The starting design was an antibody Fv that sat across a helix and the following loop of its target, a LytTr DNA-binding domain-containing protein from Dokdonia. All structures and binding effects described here were predicted by computation, and none was measured.

Target: MDHKVSDNSKKSIECLYGKIAFPLQKGFRFEDISDIQYIIANGSYSKVYFRNQKQLLVSKNLKFYELKLWDREFMRIHPSTLINFNYIKELDRSEGGSVIMQDGKQLPISRQKRLELEALIRENS

Starting design: VH: QVQLVQSGAEVVKPGASVKVSCKASGYTYNKMVIHWVRQAPGQGLEWIGSIYNFVDEKNYAQKFQGRATLTVDTSISTAYMELSRLRSDDTAVYYCTRPERGPHNLLAVWGKGTTVTVSS VL: DIVMTQTPLSLSVTPGQPASISCKSSQSLLDDDGNTYLSWYLQKPGQSPQSLIYKVSNRDSGVPDRFSGSGSGTDFTLKISRVEAEDVGVYYCGQNIELTGTFGSGTKVEIK

Binder residues carry H: or L: for the heavy or light chain and are numbered sequentially along each, rather than by an antibody scheme. Target residues have no prefix.

The heavy chain gathered around W70, in the target loop, with H:K31, H:V33, H:F54, H:R98 and H:P99. H:K31 also hydrogen-bonded to the backbone of W70, R72 and F74, while the backbone of H:G102 bonded to D71 and H:Y29 reached E73, F85 and L120. Along the helix, H:F54, H:V55 and L:L99 covered L67, and H:E57 formed a salt bridge with K63. The light chain's CDR-L1 met more lysines: L:D32 paired with K60, and L:D31, L:D33 and L:Y37 engaged K68.

The first candidate combined H:Y52→H with L:G34→R and underperformed the start in silico by a wide margin. H:Y52 had only grazed L67, and L:G34 had only grazed F28. With both replaced, the model could not place the binder reliably, leaving no new contacts to inspect and no way to divide the blame.

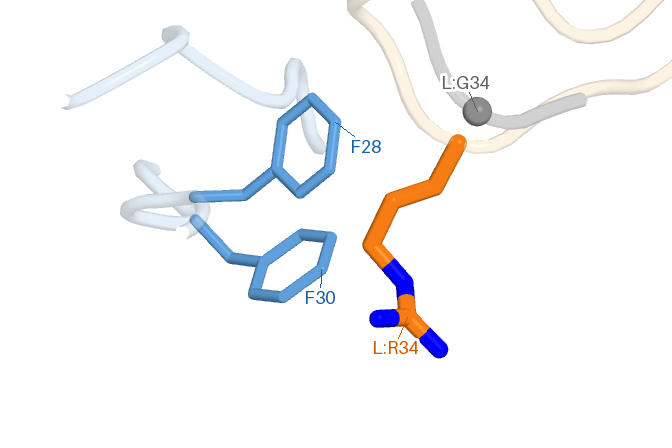
L:G34→R near F28 and F30, with the old side chain in gray, the new one in orange and target residues in blue. Throughout, dashed lines are the polar contacts of just the one model drawn; only those that persist from model to model count as bonds in the text.

H:P99→F, in CDR-H3, also underperformed heavily in silico. The proline had rested against W70, and the phenylalanine version had no dependable binding mode. Proline is compact and restrains the backbone, so a large aromatic ring may have crowded the tryptophan, altered the loop, or both.

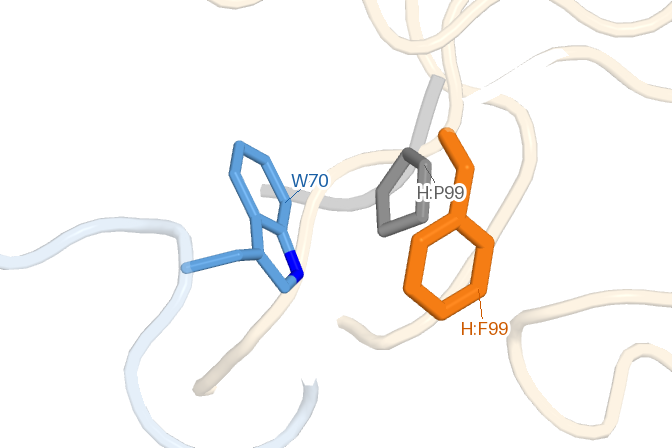
H:P99→F beside W70.

Next came H:G102→R with L:Y37→R, a pair that underperformed in silico. The glycine's backbone had hydrogen-bonded to D71 and the tyrosine to K68, but the new complex was too uncertain to read. An arginine facing K68 could repel it, and replacing glycine restricts the backbone, although neither effect was isolated here.

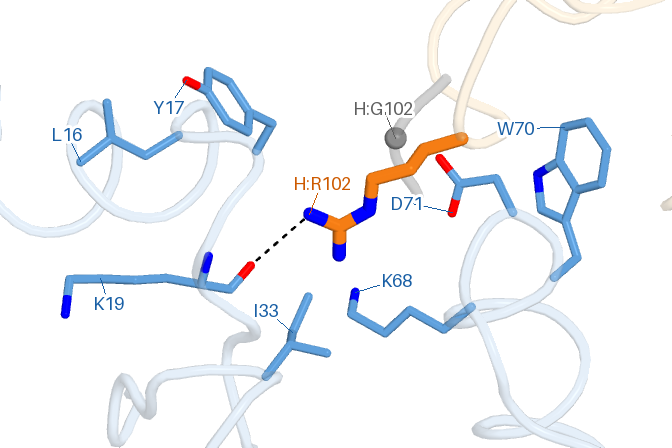
H:G102→R with nearby target residues including Y17, K68, W70 and D71.

With L:D60→V, the candidate roughly matched the start in silico. Neither side chain at this CDR-L2 position kept any lasting contact with the target, which probably explains why losing a charge mattered so little. The change was not kept.

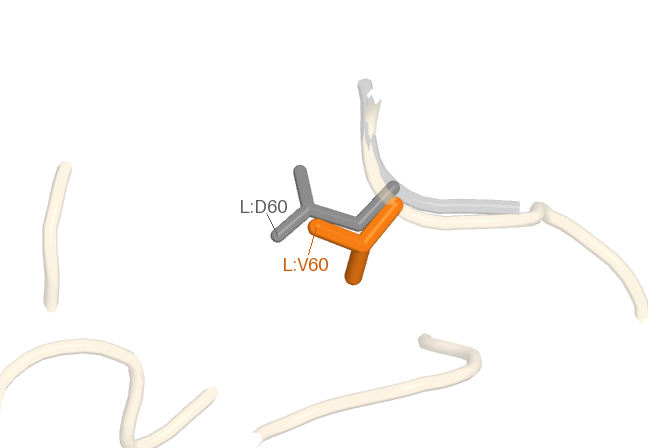
L:D60→V, with no target residue close enough to draw.

The candidate carrying H:K31→G and L:D33→A underperformed badly in silico. These changes removed the lysine that bonded to the target loop's backbone and an aspartate that formed a salt bridge with K68. No credible placement emerged. Losing polar anchors on both chains is a plausible cause, though their separate contributions remained unknown. The starting sequence was still the best design so far.

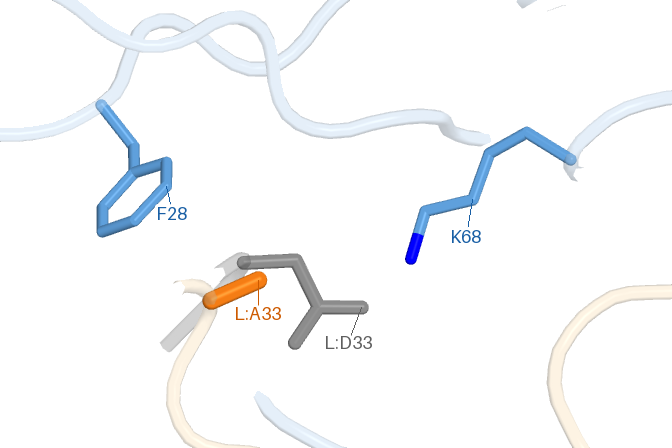
L:D33→A near F28 and K68.

H:T28→I together with L:I97→S outperformed the start in silico. H:T28 had made no consistent target contact, whereas the isoleucine brushed D71. Position L:97 had no stable contact before or after. The larger side chain in CDR-H1 may have added some surface against the target loop, but so faint a touch hardly explains the gain, and neither change can take the credit alone. Both were carried forward.

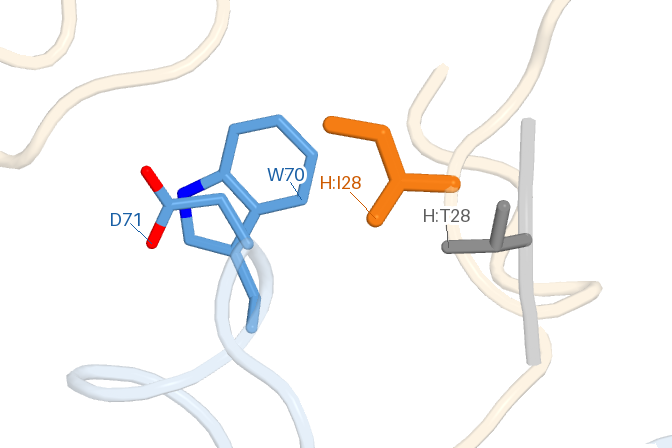
H:T28→I near W70 and D71.

On that background, H:E100→G with H:G102→S underperformed in silico. The glutamate's light touch on W70 disappeared, and the serine merely skimmed Y17 where the glycine had hydrogen-bonded to D71. Losing that bond could account for the result, but moving a glycine within CDR-H3 may also have changed the shapes available to the loop. Both changes were dropped.

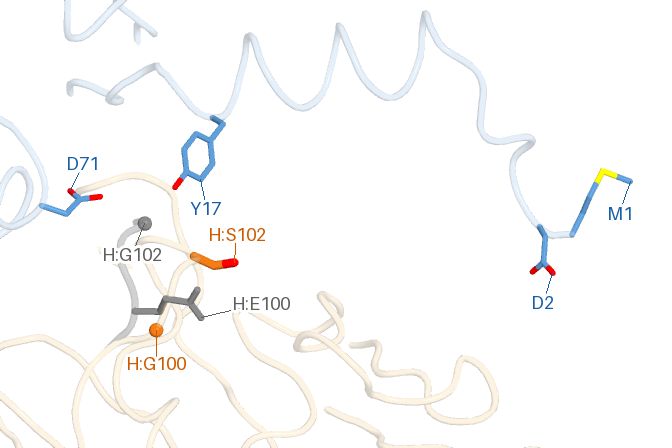
H:G102→S and H:E100→G, shown with M1, D2, Y17 and D71.

L:G34→R, this time by itself, outperformed the best design so far in silico and was kept. Where glycine had scarcely reached F28, arginine lay against it. Its long side chain and flat, charged tip are well suited to an aromatic ring. The binder also settled differently: H:Y29 gained contact with F74, H:K31 added a hydrogen bond to the backbone of L69, and H:H104 met L67. The benefit may therefore have come partly from a better seating of the heavy chain. The same arginine had been in the first candidate, a reminder that a poor result for a pair need not condemn both members.

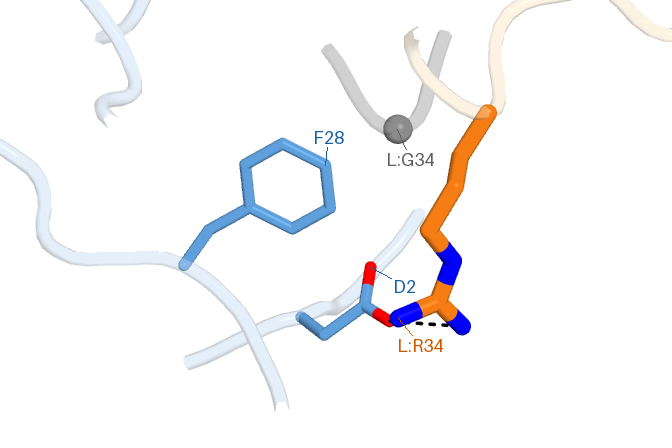
L:G34→R with D2 and F28.

The conservative change H:R101→K then outperformed that design in silico. The arginine had been sitting close to R72, putting like charges together, while the lysine just touched D71. Since both side chains are positive, the likely advantage lay in where the charge sat, with lysine easing the repulsion from R72. This became the best design so far.

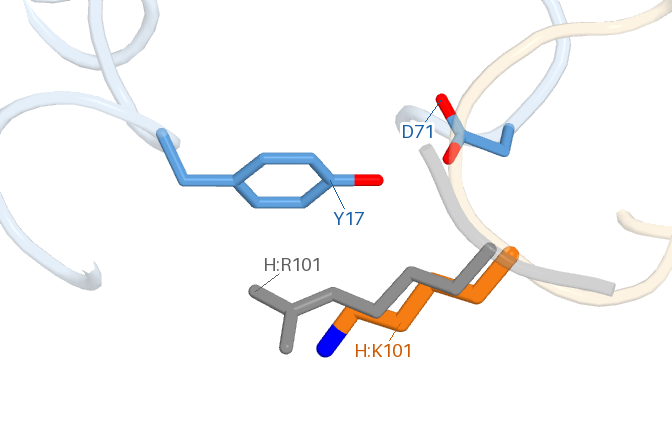
H:R101→K near Y17 and D71.

Tried alone, H:G102→S underperformed severely in silico. By now the glycine's backbone was hydrogen-bonding to both W70 and D71, and with serine the model found no placement it could trust. Every candidate that replaced this glycine, whether with a large side chain or a small one, had lost ground. I infer that the loop needed glycine's conformational freedom or its lack of bulk to bring the backbone up to the target.

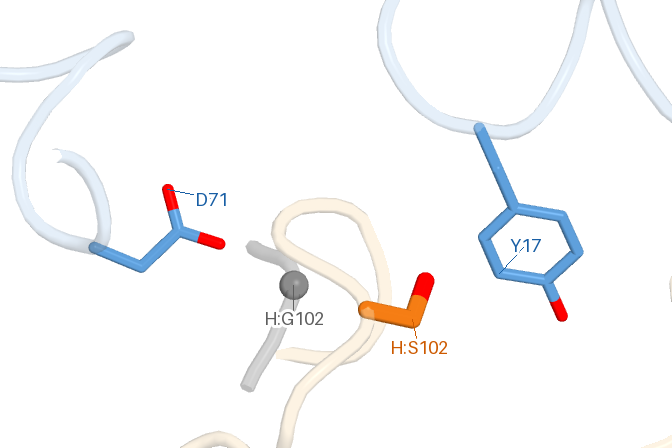
H:G102→S near Y17 and D71.

H:E100→F gave a candidate that underperformed in silico. The ring made only the same marginal contact with W70 that the glutamate had, so the added hydrophobic surface found no real partner. Meanwhile the binder moved, and L:D33 lost contact with F64. Neither glycine, in the earlier pair, nor phenylalanine had helped here, though the direct contacts do not show why glutamate should be preferred.

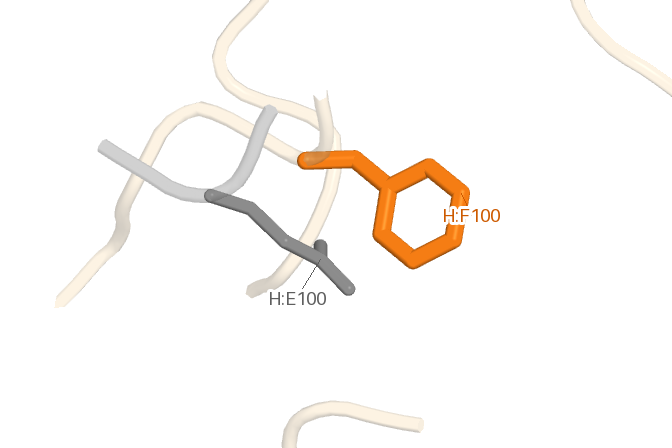
H:E100→F, with no target residue within drawing range.

Another candidate, H:N30→G, underperformed in silico as well. Neither residue held a contact with the target, but the neighbors rearranged. H:I28 traded R72 for W70, and H:Y29 left F74 and F85 for D71 and R72. The asparagine may have helped shape CDR-H1, with the more flexible glycine letting the tyrosine slip from its aromatic partners onto charged ones.

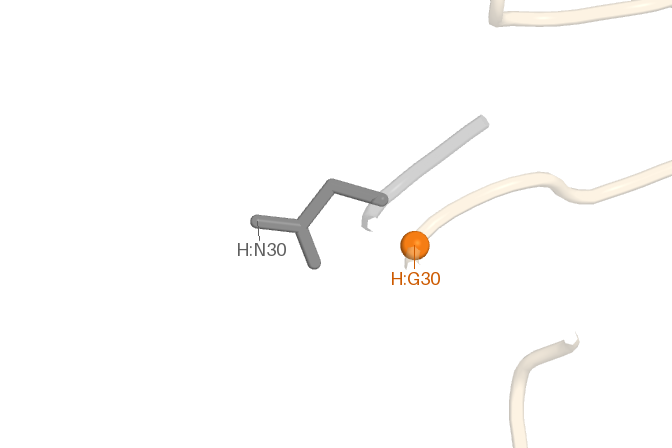
H:N30→G, with no target residue near enough to appear.

The change H:P103→N underperformed by a large margin in silico. Proline had only skirted W70, and asparagine made similarly faint contacts with K19 and K68. The larger differences lay elsewhere: H:G102 lost its hydrogen bond to W70, H:H104 came off L67, and H:K31 lost its bond to the L69 backbone. A new salt bridge between L:E98 and K68 was not enough to compensate. The proline's likely role was to hold CDR-H3 in a shape that positioned the residues on either side.

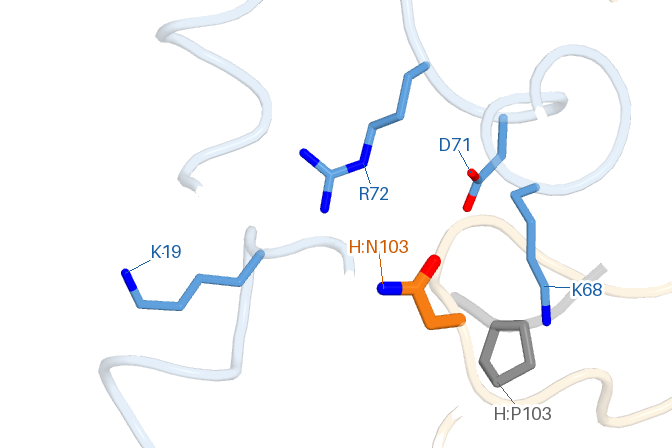
H:P103→N with K19, K68, D71 and R72, the old binder superimposed on the new pose.

As a single change, H:Y52→H underperformed in silico. Tyrosine now lay against L67, and histidine did too, but the binder repositioned, with H:I28 moving from R72 to W70 and H:Y29 from F74 to R72. The smaller, more polar ring may have been a poorer support against the leucine. This suggests that the histidine contributed to the first candidate's result, although the background had changed since then.

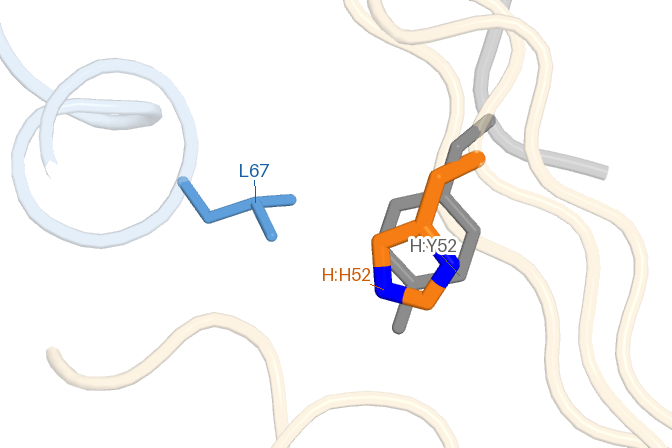
H:Y52→H beside L67.

H:K31→R underperformed sharply in silico. Arginine kept the contact with W70 and the hydrogen bonds to the backbone of W70, R72 and F74, but lacked the one to L69. The binder also tilted or slid enough to separate H:I28 from R72, H:Y29 from F74 and L:D33 from F64. Backbone carbonyls at the end of a helix can cradle lysine's compact ammonium group, and arginine's broad tip probably fitted this site less well. Together with the earlier pair containing glycine, that points to a need for both the charge and the shape of lysine.

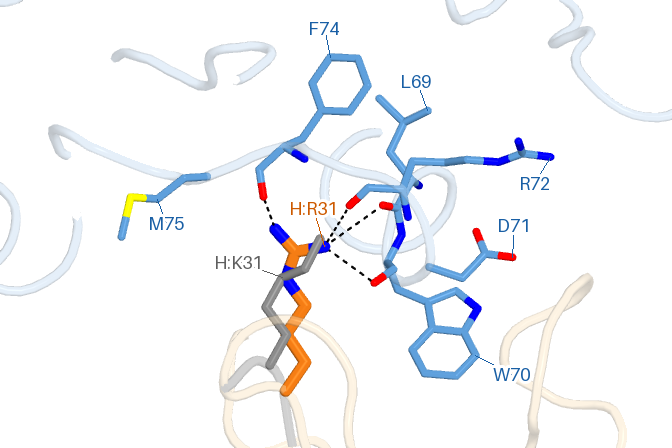
H:K31→R among L69, W70, D71, R72, F74 and M75.

The best design overall carried H:T28→I, H:R101→K, L:G34→R and L:I97→S. It far outperformed the start in silico, and its interface was predicted with confidence.

Final design: VH: QVQLVQSGAEVVKPGASVKVSCKASGYIYNKMVIHWVRQAPGQGLEWIGSIYNFVDEKNYAQKFQGRATLTVDTSISTAYMELSRLRSDDTAVYYCTRPEKGPHNLLAVWGKGTTVTVSS VL: DIVMTQTPLSLSVTPGQPASISCKSSQSLLDDDRNTYLSWYLQKPGQSPQSLIYKVSNRDSGVPDRFSGSGSGTDFTLKISRVEAEDVGVYYCGQNSELTGTFGSGTKVEIK

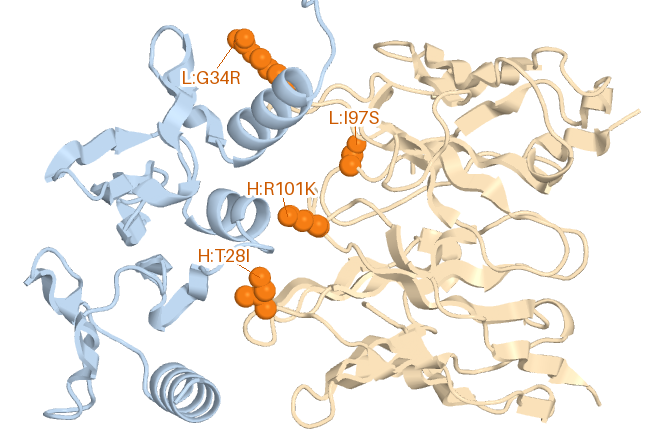
The whole final complex, with the target in pale blue, the binder in pale orange and the side chains that differ from the start as orange spheres.

For this target, the predictions favor a binder built around W70 and L67. In the final model, H:Y27, H:V33 and H:P99 helped enclose the tryptophan, H:Y52, H:V55 and L:L99 covered the leucine, and H:F54 and H:H104 spanned both, making aromatic and compact nonpolar side chains the main material. The adjoining backbone is best served by lysine at H:31 and glycine at H:102. Around the edge, the models favor tyrosine at H:29 against F74, F85 and L120, arginine at L:34 against F28, and lysine over arginine at H:101 near R72. Isoleucine at H:28 lay along D71 to E73, though it was only tested together with serine at L:97. The target's lysines were met by H:E57 at K63, L:D32 at K60, and L:D33 and L:Y37 at K68, a sensible pattern even though none of these was tested alone.

The predictions argue against added bulk at H:99 or H:100, any side chain at H:102, histidine at H:52, and arginine at H:31 despite its matching charge. They also discourage replacing H:N30 or H:P103, which had little or no contact with the target but appeared to hold their neighbors in place.